# Nanobody variants against a Kyanoviridae glutaredoxin

The target is glutaredoxin from Kyanoviridae.

Target sequence: MEIKAFTTRGCKYCGHLKELFDRADVTYEEVVVSERETDYNMEVFKQQYPEVIGFPHVIIDGESVGGLVEVAKLFLEKGLVSAKKK

Starting nanobody, numbered sequentially along the chain: EVQLVESGGGVVQPGGSLRLSCAASGFDLRYYFMYWYRQAAGIERELIASISSLGTTDYADSVKGRFTISRDNSENTMYLQMNSLRAEDTGLYYCVKRRTYIRSGRGRKLIHHWGQGTLVTVSS

Predicted complex (target, then binder):
Amino acid sequence: MEIKAFTTRGCKYCGHLKELFDRADVTYEEVVVSERETDYNMEVFKQQYPEVIGFPHVIIDGESVGGLVEVAKLFLEKGLVSAKKK
Amino acid sequence: EVQLVESGGGVVQPGGSLRLSCAASGFDLRYYFMYWYRQAAGIERELIASISSLGTTDYADSVKGRFTISRDNSENTMYLQMNSLRAEDTGLYYCVKRRTYIRSGRGRKLIHHWGQGTLVTVSS
């Protein structure tokens, strides 16, 4: 399973996504989308994914899954994580 | 997975030309900075050319005016056109995708993806 996660600084749900991936004991590529030109930036992200409106955004095995909620649902369905008490 | 495969190397005489190709898979190369490096025997790898996501190019002084980096987004392939080749251009040529962050548990690893390289020999 190949996971790529697009994140940005100050992203509320990006921290929760990292915690989810840690609980699932998965390895993933993180692409930090910056405001200015480095290897990958916000302008480039919007050109590549014009329909995506927020962070994090996750690709699994080449397919867009979505953000934190969508990945959490998928991981629960696959048994990679357990539902929390309450 | 990210893979980079270089081709087009060979033996040429001084003043000759070669065109190197870098076929990329596992990512869309149009959205990333891409790089050519070379390594002569016993010497550190040298960055010689780069192309940005917007198509802006940059070159080491040693190759400026002789080498041209380009890409074909429909083929997911980057090129290096090498003209007016000199003996000092002999070496192993690599295409590179830089700055991939890999996370596992609490660990974070910065890696660069390198091809296997293609050999260019400039000799009379």
């Amino acid at each position: 399973m190949e996971i790529k996660a697009f994140t940005t600084r100050g992203c509320k749900y990006c921290g929760h996504l990292k915690e989810l991936f840690d609980r699932a004991d998965v390895t993933y590529e993180e692409v930090v989308v910056s405001e200015r030109e480095t290897d990958y930036n916000m302008e480039v992200f919007k050109q590549q994914y014009p329909e995506v409106i927020g962070f994090p955004h996750v690709i699994i095995d080449g397919e867009s899954v979505g953000g934190l909620v969508e990945v959490a649902k998928l991981f629960l369905e696959k048994g990679l994580v357990s539902a929390k008490k309450k | 997975e990210v893979q980079l495969v270089e081709s087009g190397g060979g033996v040429v005489q001084p003043g000759g030309s070669l065109r190197l190709s870098c076929a990329a898979s596992g990512f869309d190369l149009r959205y990333y900075f891409m790089y050519w490096y070379r390594q002569a025997a016993g010497i550190e790898r040298e960055l010689i050319a780069s192309i940005s996501s917007l198509g802006t190019t940059d070159y080491a002084d040693s190759v400026k005016g002789r080498f041209t980096i380009s890409r074909d987004n429909s083929e997911n392939t980057m090129y290096l056109q090498m003209n007016s080749l000199r003996a000092e251009d002999t070496g192993l040529y690599y295409c590179v995708k830089r700055r991939t962050y890999i996370r596992s548990g609490r660990g974070r690893k910065l890696i660069h993806h390198w091809g296997q390289g293609t050999l260019v020999t400039v000799s009379s």

All structures here are predictions, and each effect on binding is computed from them rather than measured.

## F33H+R103Y

Problem: What happens with histidine in the binder's CDR1 loop and tyrosine in CDR3?

Solution: F33H+R103Y underperforms in silico. Neither it nor the starting design has a reliably predicted pose, so contacts cannot explain why. The start remains the template, the best design so far.

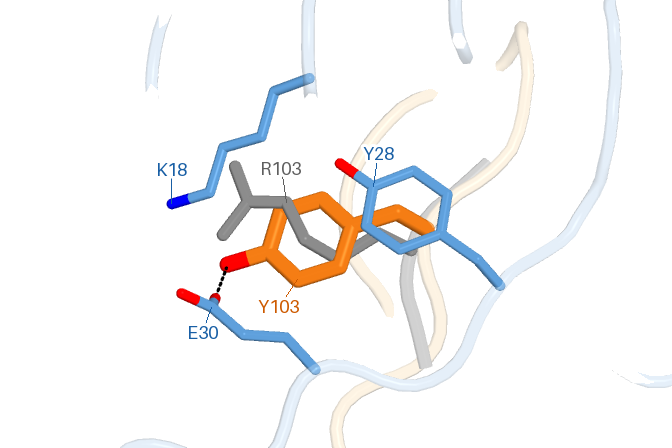
R103Y, with the old side chain gray, the new one orange, and target K18, Y28 and E30 blue. Here and below, any dashes link polar atoms that lie close in one sampled model; some don't hold up in repeat predictions, and the text doesn't count them.

## I102V

Problem: Does trimming one carbon from this CDR3 side chain help?

Solution: The calculation disfavors I102V, again without a dependable pose to interpret.

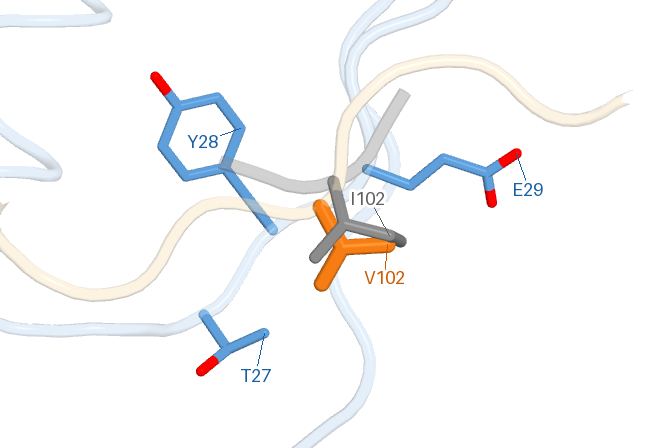
I102V with target T27, Y28 and E29.

## R99T

Problem: What if a CDR3 arginine becomes a small, neutral threonine?

Solution: R99T is computed to be unfavorable. The binder's placement stays uncertain, and the template stands.

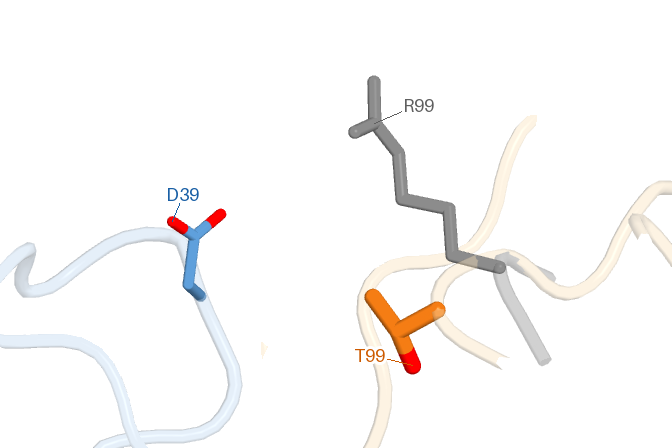
R99T with target D39.

## Y101I

Problem: How does a branched aliphatic side chain compare with an aromatic one in CDR3?

Solution: Y101I is strongly favored by the calculation and becomes the template. A credible pose appears, with I101 resting against target E30 and their backbones hydrogen bonded. Isoleucine suits extended backbones, so it may help CDR3 pair with this target strand.

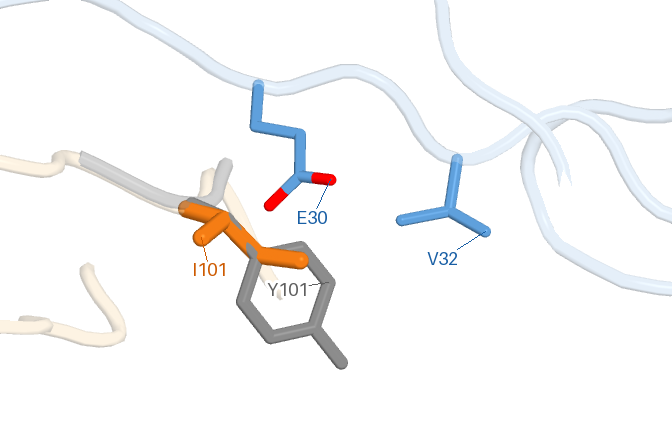
Y101I with target E30 and V32.

## L54Y

Problem: Does CDR2 benefit from a ring bearing a hydroxyl?

Solution: L54Y is about neutral in silico and is not kept. Leucine touches target E43, while tyrosine also reaches target V44 and hydrogen bonds to N41 and E43. The added contacts bring no clear predicted gain.

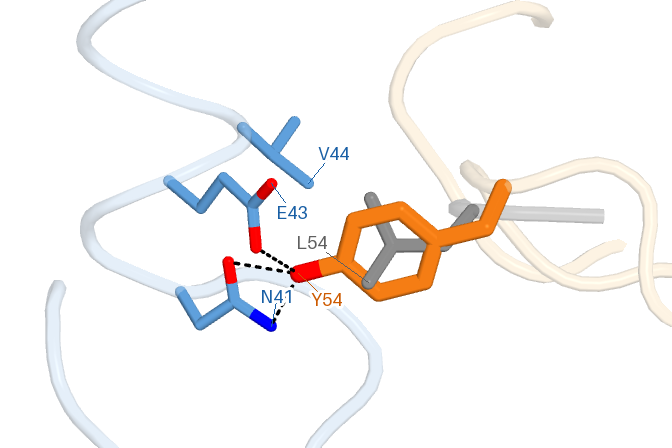
L54Y with target N41, E43 and V44.

## R103K

Problem: What does exchanging one positive residue for another do in CDR3?

Solution: R103K underperforms badly in silico. The template's R103 lies against target Y28 and E30, pairing backbones with Y28 and forming a salt bridge with E30, though it sits near the like-charged K18. With lysine the pose becomes uncertain, suggesting that charge alone is insufficient.

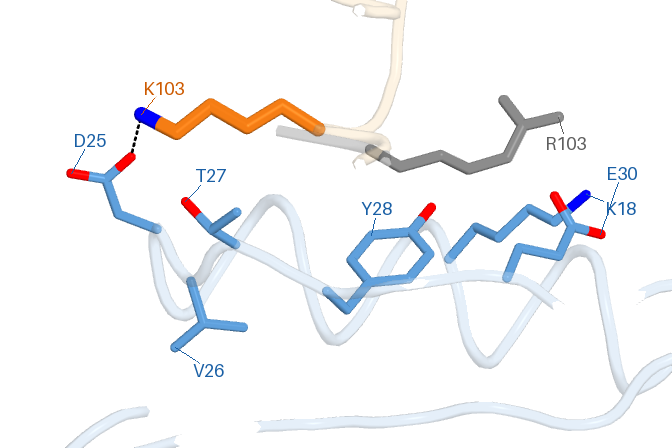
R103K with target residues including K18, Y28 and E30.

## F33T

Problem: What if a CDR1 ring gives way to a small polar side chain?

Solution: F33T is computed to be favorable and joins the template. Phenylalanine leans on target T38 and D39, whereas threonine hydrogen bonds to the T38 backbone. A smaller residue may fit this polar loop more comfortably.

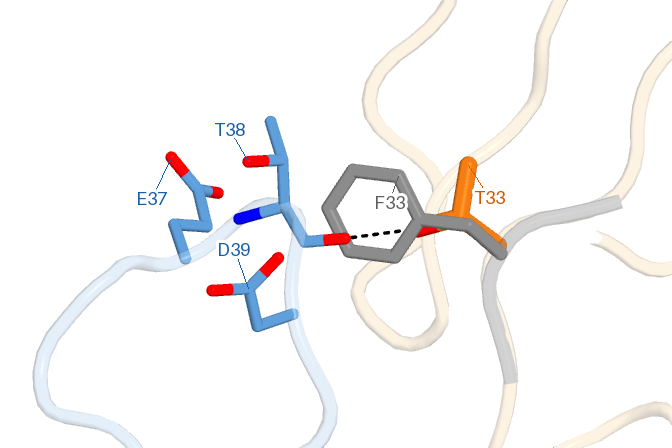
F33T with target E37, T38 and D39.

## S104F+G105N

Problem: How do two larger side chains fare side by side in CDR3?

Solution: S104F+G105N outperforms the template in silico, and both changes carry forward. F104 keeps serine's contact with target T27 but gives up its hydrogen bond. N105 settles against target D22, a helix residue that glycine only grazes.

Elsewhere, binder T33 gains a hydrogen bond to the backbone of target E37, binder S52 also bonds to E37, and binder R103 is no longer close to target K18. Neither change can be credited alone.

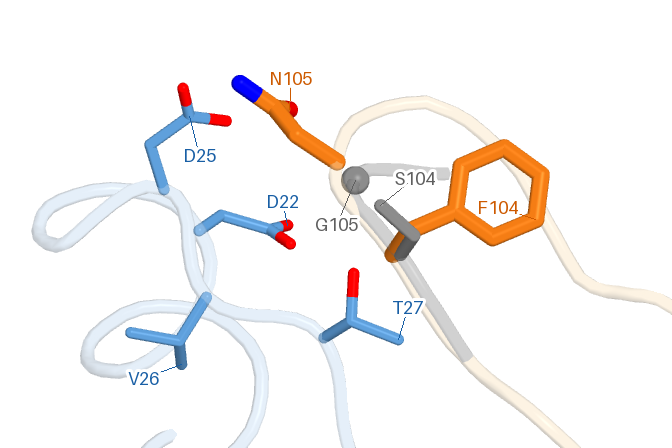
S104F+G105N with target D22, D25, V26 and T27.

## T33A

Problem: What follows from shrinking this CDR1 residue to alanine?

Solution: The calculation finds little difference with T33A, so the template keeps threonine. Alanine trades the hydrogen bond to target E37's backbone for contact with T38. Small size may therefore matter more here than the hydroxyl.

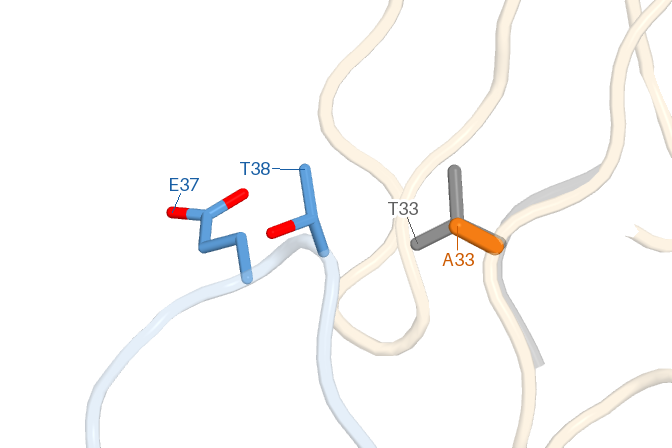
T33A with target E37 and T38.

## I101R

Problem: Does a long, positive side chain suit this CDR3 position?

Solution: I101R is strongly disfavored by the calculation. Arginine keeps the backbone bond and packing with target E30 but forms no salt bridge, and binder T33, S52 and T56 lose their hydrogen bonds to target E37. Like tyrosine, it may be too large for the binder to seat well.

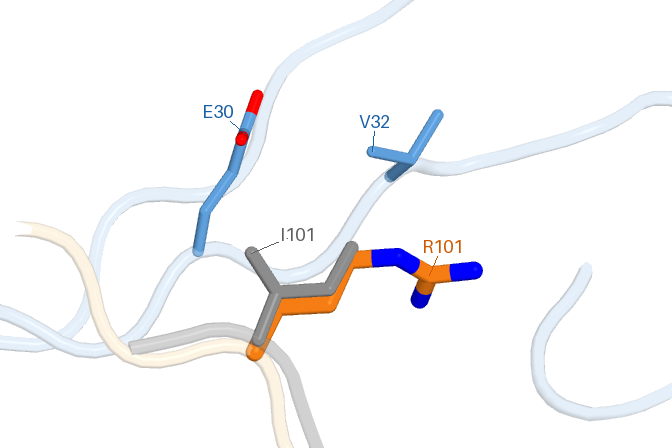
I101R with target E30 and V32.

## R103K on the updated template

Problem: How does lysine fare in CDR3 with F104 and N105 as neighbors?

Solution: R103K is again computed to be highly unfavorable. Arginine's contacts with target Y28 and E30 give way to an unreliable pose. Its flat guanidinium group may combine packing and salt bridging in a way lysine cannot.

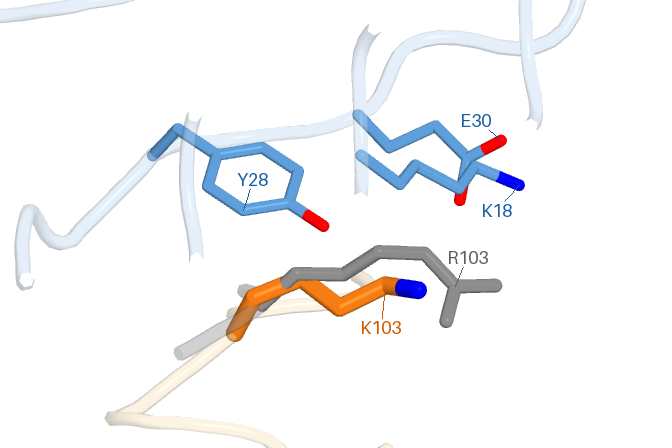
R103K with target K18, Y28 and E30.

## S53R+I102L

Problem: What comes of pairing arginine in CDR2 with leucine in CDR3?

Solution: S53R+I102L underperforms by a wide margin in silico. In the template, S53 only brushes target N41 and V44, while I102 rests on target E29. The mutant cannot be placed with confidence, and either change could be responsible.

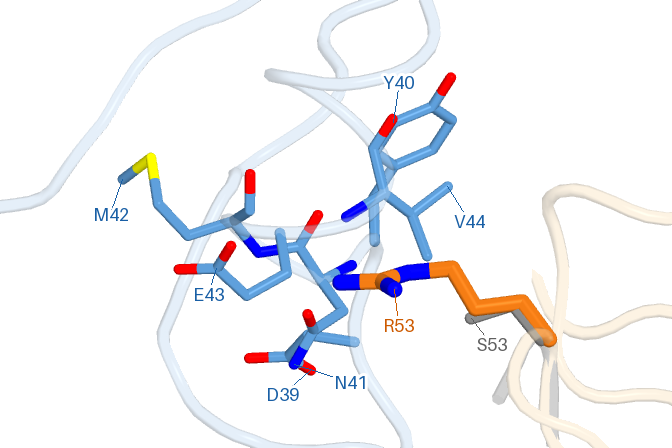
S53R, laid onto the template's pose, with target residues D39 through V44.

## L54Y on the updated template

Problem: What does tyrosine in CDR2 do alongside T33, F104 and N105?

Solution: This time the calculation strongly disfavors L54Y. Leucine now lies against target E37 and N41, whereas tyrosine hydrogen bonds to N41 and touches E43. Binder T33 and Y35 gain hydrogen bonds to target D39, but binder T33, S52 and T56 lose theirs to target E37. The once neutral change is probably costly because this template relies more on E37.

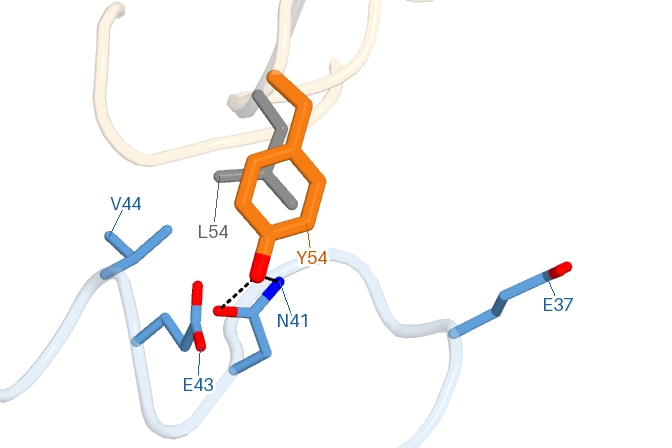
L54Y with target E37, N41, E43 and V44.

## Y31L

Problem: How does leucine compare with tyrosine at this CDR1 position?

Solution: Y31L is computed to be very unfavorable. Tyrosine contacts target Y40, V44 and Q48, and leucine misses V44. Binder S52, L54 and T56 also lose contacts with target E37, suggesting that the ring helps position CDR2.

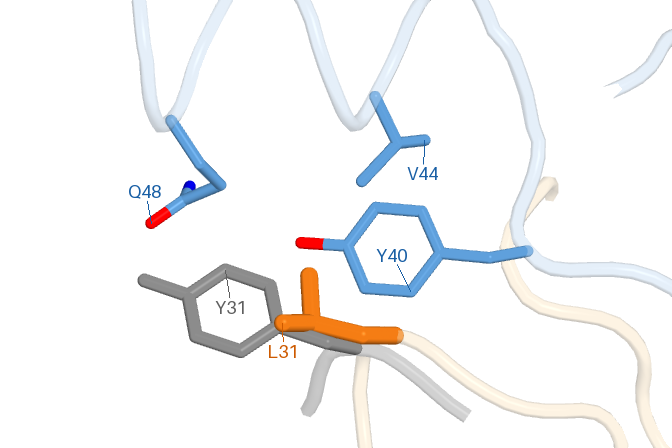
Y31L with target Y40, V44 and Q48.

## R103N

Problem: What if this CDR3 arginine becomes a shorter, neutral amide?

Solution: R103N is heavily disfavored by the calculation, and no trustworthy pose emerges. Asparagine cannot reproduce the salt bridge to target E30 and probably lacks the reach for arginine's packing against target Y28.

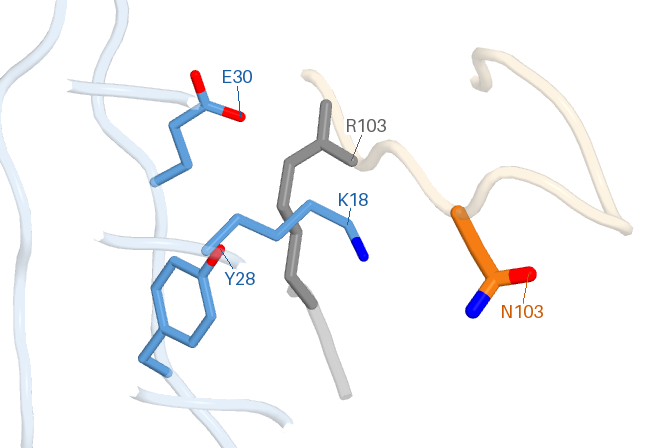
R103N, laid onto the template's pose, with target K18, Y28 and E30.

## Y32L+T33V

Problem: Do two adjacent aliphatic residues suit CDR1?

Solution: In silico, Y32L+T33V greatly underperforms. It removes the ring touching target Y40 and the threonine bonded to target E37's backbone, and the pose becomes uncertain. The tolerance for T33A casts suspicion on Y32L, but neither change is tested alone.

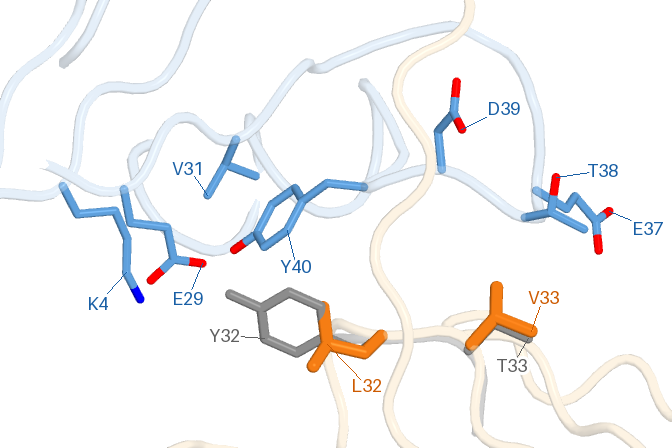
Y32L+T33V, laid onto the template's pose, with target residues including E37, T38, D39 and Y40.

## What this target wants from a binder

The best design carries F33T+Y101I+S104F+G105N. It far outperforms the start in silico, although its interface is predicted with only moderate confidence.

Final sequence: EVQLVESGGGVVQPGGSLRLSCAASGFDLRYYTMYWYRQAAGIERELIASISSLGTTDYADSVKGRFTISRDNSENTMYLQMNSLRAEDTGLYYCVKRRTIIRFNRGRKLIHHWGQGTLVTVSS

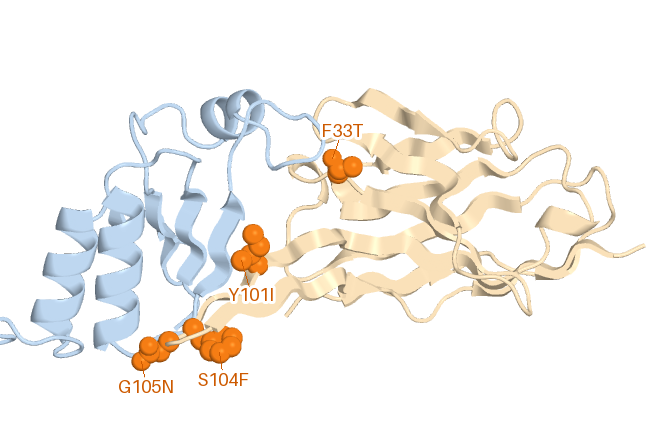
The final complex, with the target pale blue, the binder pale orange, and side chains that differ from the start as orange spheres.

The predictions favor a CDR3 that pairs with the target's strand, through backbone bonds from binder 101 and 103 to target E30 and Y28. Isoleucine is preferred at 101 and arginine at 103. Binder T100 and I102 cover target E29, while F104 and N105, favored as a pair, meet target T27 and D22.

In CDR1, they favor tyrosine at 31, and probably at 32, against target Y40, with a small residue such as threonine or alanine at 33. Target E37 appears to be a second anchor, hydrogen bonded by binder T33, S52 and T56 and flanked by L54.

The calculations argue against tyrosine or arginine at binder 101, lysine or asparagine at 103, and changes that loosen the contacts around target E37, even when they add hydrogen bonds elsewhere.